User: What surface of the target does this binder cover?

Reply: The binder, a nanobody, covers a mostly helical patch and the adjoining loops on a polyketide cyclase from Streptomycetaceae. All structures and binding outcomes here are model predictions, not measurements.

User: These are the sequences, each numbered sequentially rather than by an antibody scheme.

Target: MVRYVEQVEISASPEAVWAVLTDVQGWRKWTASVELIRILPPAGGSAPSEPTRSFGVDSEAWVKQPKLPGARWRVTVFEPVSSFTWQSQVPGVRSVAAHLLYPHPRGAADPQGTQVTFELRQNGLLAPLAGLLLGRLARRYLAMEAAGLKAYCEAVAPSH

Starting nanobody: EVQLVESGGGLVQPGGSLRLSCAASGFTIEEYIMSWVRQAPGKGLEWVSYITSFSGNTNYADSVKGRFTISRDNSKNTLYLQMNSLRAEDTASYYCARPGPGYKPFDVWGQGTLVTVSS

Structure prediction before any mutation:
Amino acid sequence: MVRYVEQVEISASPEAVWAVLTDVQGWRKWTASVELIRILPPAGGSAPSEPTRSFGVDSEAWVKQPKLPGARWRVTVFEPVSSFTWQSQVPGVRSVAAHLLYPHPRGAADPQGTQVTFELRQNGLLAPLAGLLLGRLARRYLAMEAAGLKAYCEAVAPSH
Amino acid sequence: EVQLVESGGGLVQPGGSLRLSCAASGFTIEEYIMSWVRQAPGKGLEWVSYITSFSGNTNYADSVKGRFTISRDNSKNTLYLQMNSLRAEDTASYYCARPGPGYKPFDVWGQGTLVTVSS
Repeated sequence: MVRYVEQVEISASPEAVWAVLTDVQGWRKWTASVELIRILPPAGGSAPSEPTRSFGVDSEAWVKQPKLPGARWRVTVFEPVSSFTWQSQVPGVRSVAAHLLYPHPRGAADPQGTQVTFELRQNGLLAPLAGLLLGRLARRYLAMEAAGLKAYCEAVAPSH
Repeated sequence: EVQLVESGGGLVQPGGSLRLSCAASGFTIEEYIMSWVRQAPGKGLEWVSYITSFSGNTNYADSVKGRFTISRDNSKNTLYLQMNSLRAEDTASYYCARPGPGYKPFDVWGQGTLVTVSS
């Protein structure tokens, strides 16, 4: 198993952070680690014109990042204002990306602050090889996501 | 060119309602987080609400939660703020705003629309 973790402190409420974070098709606006995220139709071919396309458990998205092939990710955990987790399977590697929000109760000067943890775990027969070849890139992308989310949330919902 | 034009302000009594509009041109509002901000006379800017890109997730300042509703119509490229149960402290110029490049807050602004809540 290969594991990467980034944490960031954001001067915005958990609800504000969650609203931005779970708008996954908007990630390319705040992190250069994402070229495109497209939420896919549900299994069974529901029309994409439905006005209430909810992002939640079993939602799937196509995710394309620079220097990586695009991949399909499926949401496995979705706990509003708390966490979401999605996973992707390619030959020899299962990737699980978790996003955890924690209201800032300890040591926080701002009672509306949020700690966000980004975790990527990779398992499978080829995961050690993926870690050797792509581990620096994976750490860099997680750091970009954490820093980008912080900057964007603090810019669009200033506490003043 | 990129423009935002607010409308719908006016004089209302306490407890009344208004709907503000923000017509956008030169860009697609669905691709950006869009915000309402306000400035009471002699005060600094106060964030009111935003709606996220694409999924349209919403968030509100505590002072307006339950009374104000942000929405958009992507086919008309227009942002809205429905204001109900208005109070004297809601008196302000209301602006719609888009974030700028490099995450600068509120790089593009409308001219504002004045809302006065008075007996």

Every swap is in the nanobody. How does p.Phe54Tyr/p.Gly102Phe/p.Phe106Tyr compare with the start?

Reply: In CDR2, Phe54 lies against target Gln25 and Gly26. In CDR3, Gly102 has no lasting contact, and Phe106 grazes target Ala155 and Val156. Predicted binding is improved, making this design the running best.

Tyr54 keeps the same neighbours. Phe102 rests on target Lys29, Trp30 and Thr31, with a backbone-to-backbone hydrogen bond to Lys29. Tyr106 contacts target Val156 and hydrogen-bonds to its backbone. The new contacts apparently outweigh the loss of binder Glu31's salt bridge to target Lys29 and binder Tyr103's packing against target Trp30 and Tyr152, though no single swap can be credited.

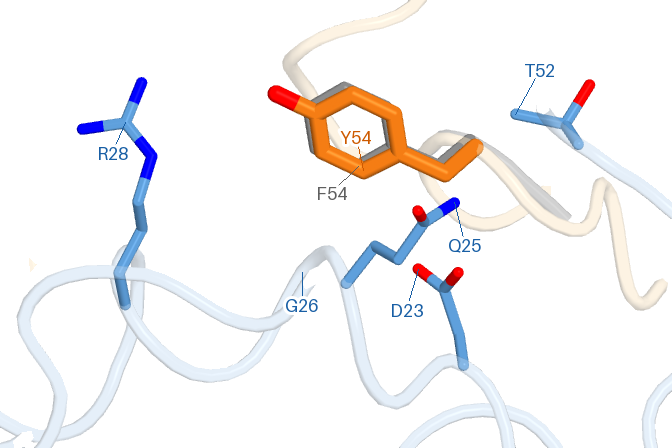
The p.Phe54Tyr swap, with the old side chain gray, the new one orange, and target residues including Gln25, Gly26 and Arg28 blue. In every panel, a dashed line is a polar contact in that particular model; a bond that most other predictions lack is treated as absent in the text.

User: What about p.Ser35Asn/p.Ser55Asn/p.Tyr103Thr?

Reply: Ser35 in CDR1 skims target Val156, Ser55 in CDR2 hydrogen-bonds to target Asp23 through backbone and side chain, and Tyr103 in CDR3 leans on target Gly148 and Ala151. Predicted binding is greatly reduced, and the nanobody cannot be placed reliably. Disturbing the bonds to Asp23 is one possible cause, but the swaps cannot be separated.

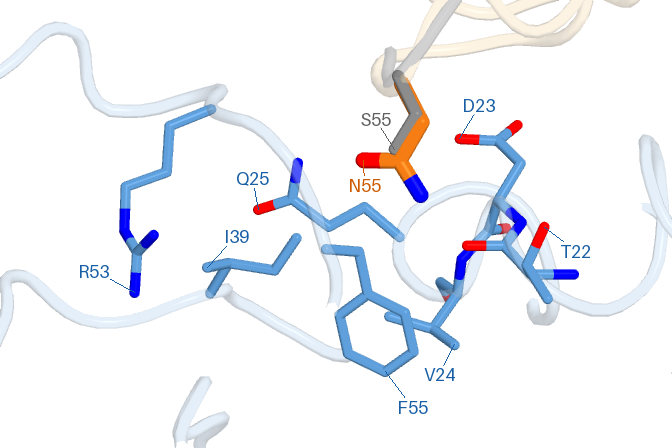
The p.Ser55Asn swap, laid onto the earlier pose, near target Thr22, Asp23 and Gln25.

User: And p.Tyr32Phe/p.Thr52Leu/p.Tyr103Ile?

Reply: Tyr32 in CDR1 brushes target Lys29, Thr52 in CDR2 sits against target Ala19, Val20 and Asp23, and Tyr103 meets target Gly148 and Ala151. The design has sharply reduced predicted binding and no dependable pose. Leucine may crowd the space threonine occupies, although either tyrosine swap could also be responsible.

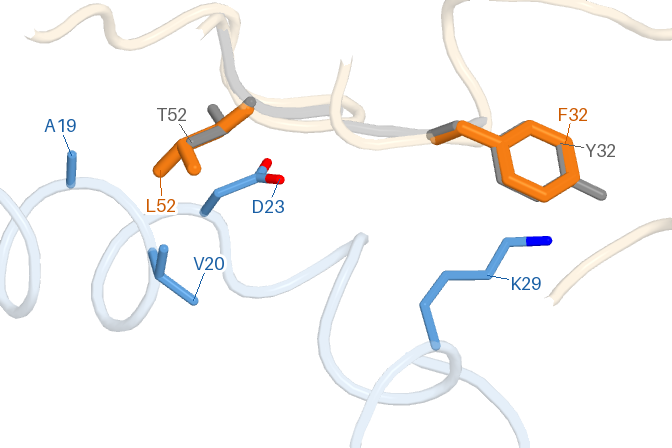
The p.Thr52Leu and p.Tyr32Phe swaps, laid onto the earlier pose, with target Ala19, Val20, Asp23 and Lys29.

User: What does p.Pro99Leu do?

Reply: Pro99 in CDR3 touches target Tyr152 and Val156. Predicted binding is greatly improved, and this becomes the running best. Leu99 keeps those contacts and also reaches target Ala155. Its longer, branched side chain probably covers this hydrophobic helix face more fully, and removing proline may also free the loop's backbone.

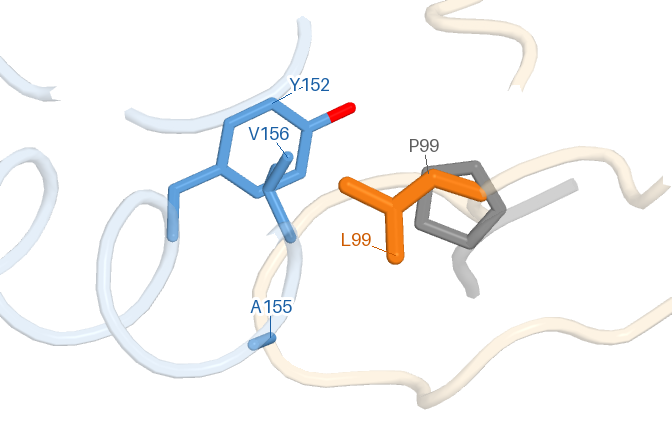
The p.Pro99Leu swap beside target Tyr152, Ala155 and Val156.

User: How does p.Ser53Asp fare?

Reply: Ser53 in CDR2 hydrogen-bonds to target Asp23 with its backbone and its hydroxyl. With aspartate, predicted binding is heavily reduced, and no trustworthy pose emerges. Losing the hydroxyl is a likely cause, perhaps compounded by putting a negative charge beside Asp23.

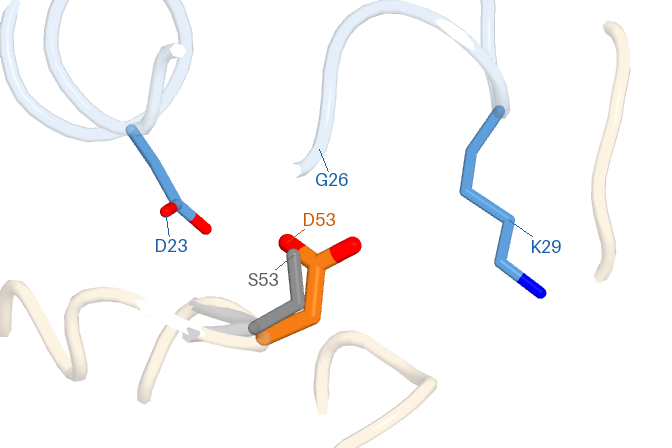
The p.Ser53Asp swap near target Asp23, Gly26 and Lys29.

User: What happens with p.Tyr32Leu?

Reply: Tyr32 has only glancing contact with target Lys29. Predicted binding is greatly reduced. Leu32 grazes the same lysine, so the contacts don't explain the drop. The ring may help shape the nanobody's own loops.

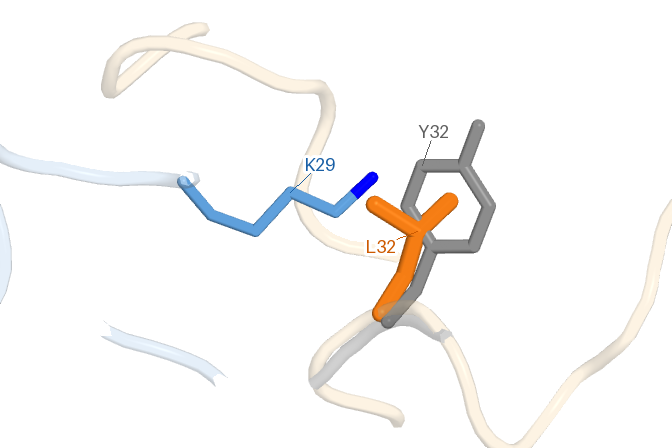
The p.Tyr32Leu swap next to target Lys29.

User: And p.Ser53Gly?

Reply: This removes the serine side chain that bonds to target Asp23. The result is much reduced predicted binding. Gly53 keeps the backbone hydrogen bond, and binder Tyr54 adds its own backbone bond to Asp23. Since glycine brings neither bulk nor charge, the missing hydroxyl looks important, though extra flexibility may contribute.

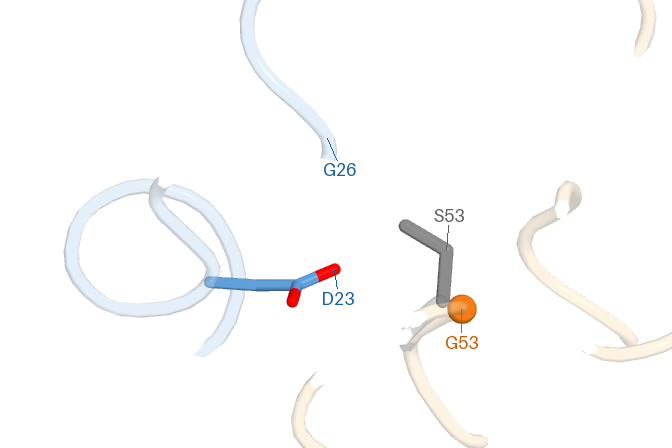
The p.Ser53Gly swap with target Asp23 and Gly26.

User: What about p.Asn57Leu?

Reply: Asn57 in CDR2 rests on target Ala19 and hydrogen-bonds to its backbone and to target Thr22. Predicted binding is reduced. Leu57 still touches Ala19, but its side chain cannot form those bonds, which probably explains the loss. Binder Tyr50 also loses contact with Ala19. New contacts from binder Tyr54 to target Asp23 and binder Pro101 to target Lys29 do not compensate.

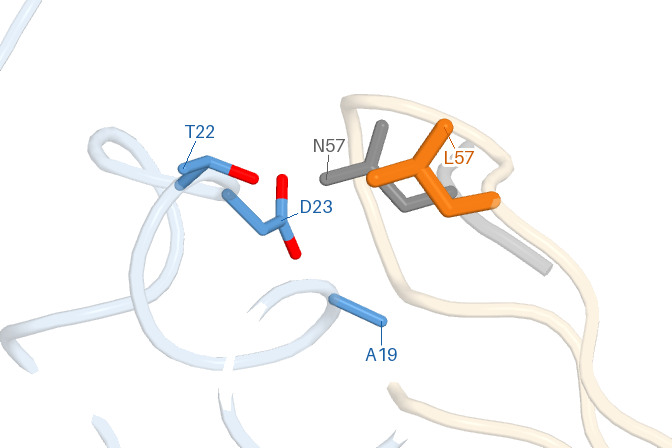
The p.Asn57Leu swap by target Ala19, Thr22 and Asp23.

User: How does p.Glu30Tyr/p.Leu99Pro/p.Phe102Tyr do?

Reply: Glu30 in CDR1 has no consistent contact, and Leu99 covers target Tyr152, Ala155 and Val156. Phe102 now lies along target Trp30, Thr31 and Ala32, with its backbone bonded to that of Lys29. Together, the swaps leave predicted binding greatly reduced.

Tyr30 finds no stable partner, and Pro99 retains only Val156. Tyr102 touches Lys29, Trp30 and Thr31 but loses the backbone bond. Undoing the earlier leucine gain plausibly accounts for much of the drop, though the other swaps may add to it.

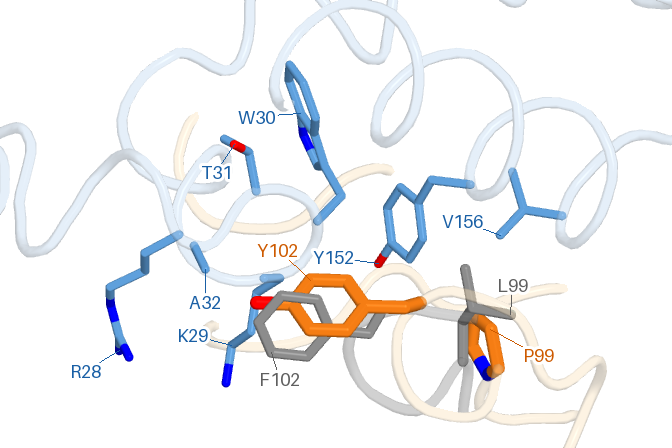
The p.Phe102Tyr and p.Leu99Pro swaps with target Lys29, Trp30, Thr31, Tyr152 and Val156.

User: And p.Phe102Ile alone?

Reply: Phe102 spans target Trp30 to Ala32 and makes the backbone bond to Lys29. Isoleucine gives reduced predicted binding. Ile102 loses those contacts and meets target Ala151 instead. Hydrophobicity alone seems insufficient, and phenylalanine's flat ring may help seat the loop for backbone pairing.

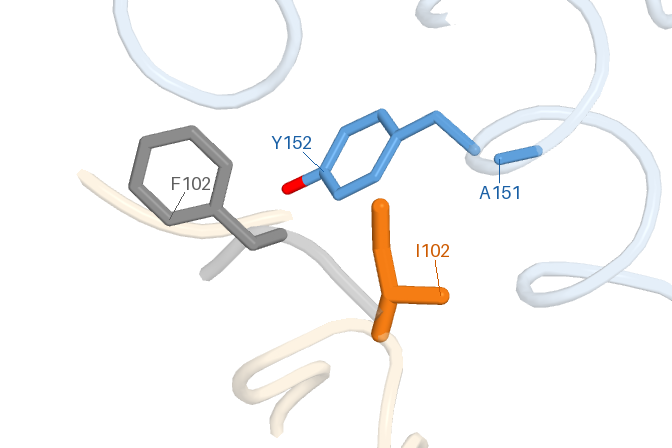
The p.Phe102Ile swap, with the old binder laid onto the new pose, near target Ala151 and Tyr152.

User: What does p.Ser53Asn give?

Reply: It replaces the hydroxyl bonded to target Asp23 with a larger, neutral amide. Predicted binding is steeply reduced, with no reliable placement. Asparagine can donate hydrogen bonds, so taken with aspartate and glycine, this suggests the site needs serine's particular size and geometry.

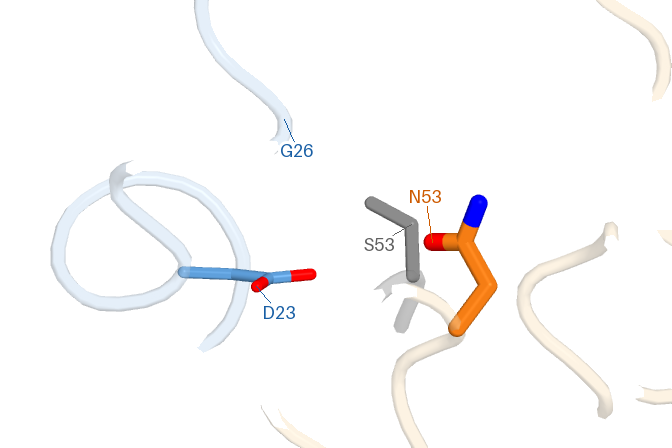
The p.Ser53Asn swap beside target Asp23 and Gly26.

User: What about p.Glu31Asp/p.Pro101Gly/p.Tyr103Trp?

Reply: Glu31 in CDR1 bonds through its backbone to target Lys29. In CDR3, Pro101 skims target Lys29 and Tyr152, while Tyr103 rests on target Ala151. Predicted binding is reduced by a wide margin. Asp31 and Gly101 keep the old contacts, but Trp103 has no persistent partner. Lost packing or a floppier CDR3 could be responsible, and neither is tested separately.

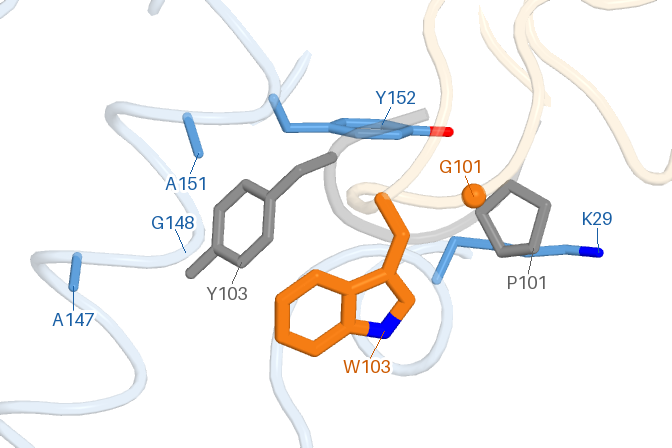
The p.Tyr103Trp and p.Pro101Gly swaps with target Lys29, Gly148, Ala151 and Tyr152.

User: And p.Pro101Phe?

Reply: Pro101 only brushes target Lys29 and Tyr152. Here predicted binding is reduced. Phe101 lies against target Arg28 and Lys29, so a lack of contact doesn't explain it. Proline's rigid ring may hold CDR3 in a useful shape.

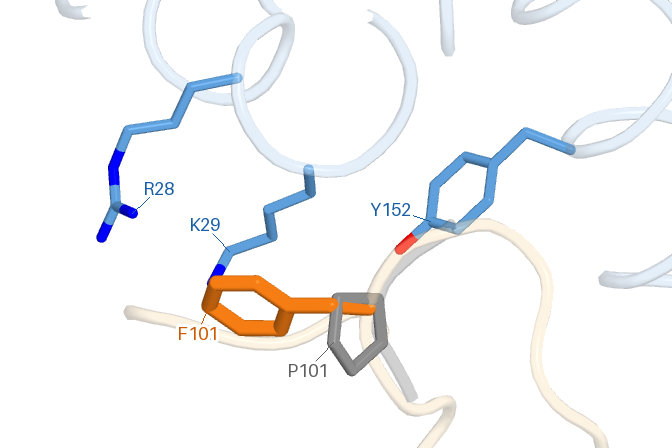
The p.Pro101Phe swap near target Arg28, Lys29 and Tyr152.

User: How does p.Ile33Leu fare?

Reply: Ile33 in CDR1 sits against target Tyr152 and Val156. Predicted binding is improved, and the design becomes the running best. Leu33 keeps the same partners, while binder Pro101 settles against target Lys29. Leucine branches farther from the backbone, which may fit this hydrophobic spot better.

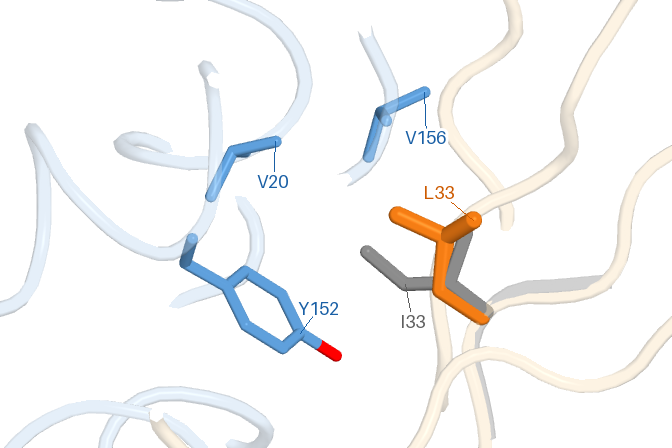
The p.Ile33Leu swap among target Val20, Tyr152 and Val156.

User: What happens with p.Tyr32Glu/p.Tyr50Ile/p.Thr52Tyr?

Reply: Tyr32 now rests on target Lys29. Tyr50 in CDR2 covers target Ala16, Ala19 and Val156 and hydrogen-bonds to the Ala16 backbone. Thr52 contacts target Ala19, Val20 and Asp23. Predicted binding is greatly reduced, and the pose is uncertain. Isoleucine cannot supply Tyr50's hydroxyl, and tyrosine may be too bulky at 52, but the blame cannot be assigned to one swap.

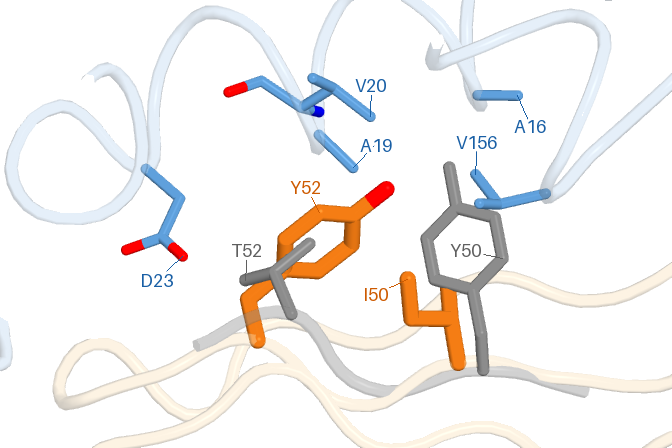
The p.Thr52Tyr and p.Tyr50Ile swaps with target Ala16, Ala19, Val20, Asp23 and Val156.

User: Which design is best overall?

Reply: It carries p.Ile33Leu/p.Phe54Tyr/p.Pro99Leu/p.Gly102Phe/p.Phe106Tyr. Its predicted binding is greatly improved over the start, and its interface is confidently modelled.

Final nanobody: EVQLVESGGGLVQPGGSLRLSCAASGFTIEEYLMSWVRQAPGKGLEWVSYITSYSGNTNYADSVKGRFTISRDNSKNTLYLQMNSLRAEDTASYYCARLGPFYKPYDVWGQGTLVTVSS

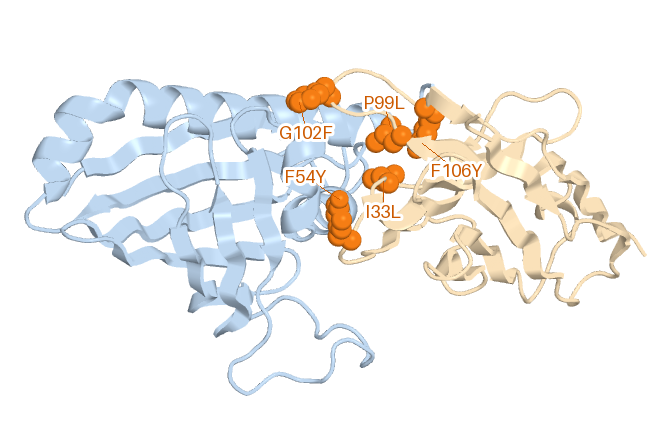
The final complex, with the target pale blue, the binder pale orange and the side chains that differ from the start as orange spheres.

User: So what does this target want from a binder?

Reply: The predictions favor hydrophobic side chains against the target helix bearing Tyr152, Ala155 and Val156, especially leucine at binder positions 99 and 33. Along target Lys29 to Ala32, they favor phenylalanine at binder position 102, paired backbone to backbone with Lys29.

Around target Ala19, Thr22 and Asp23, they favor small hydrogen-bonding side chains, most clearly binder Ser53 and Asn57. Binder Tyr50, Thr52 and Ser55 also hold this region, and Tyr54, Tyr103 and Tyr106 add aromatic contacts elsewhere, but none of these is tested alone.

The predictions argue against replacing binder Ser53, making position 57 hydrophobic, or putting proline at 99 or isoleucine at 102. They also favor keeping binder Tyr32 and Pro101, which seem to matter more than their modest contacts suggest.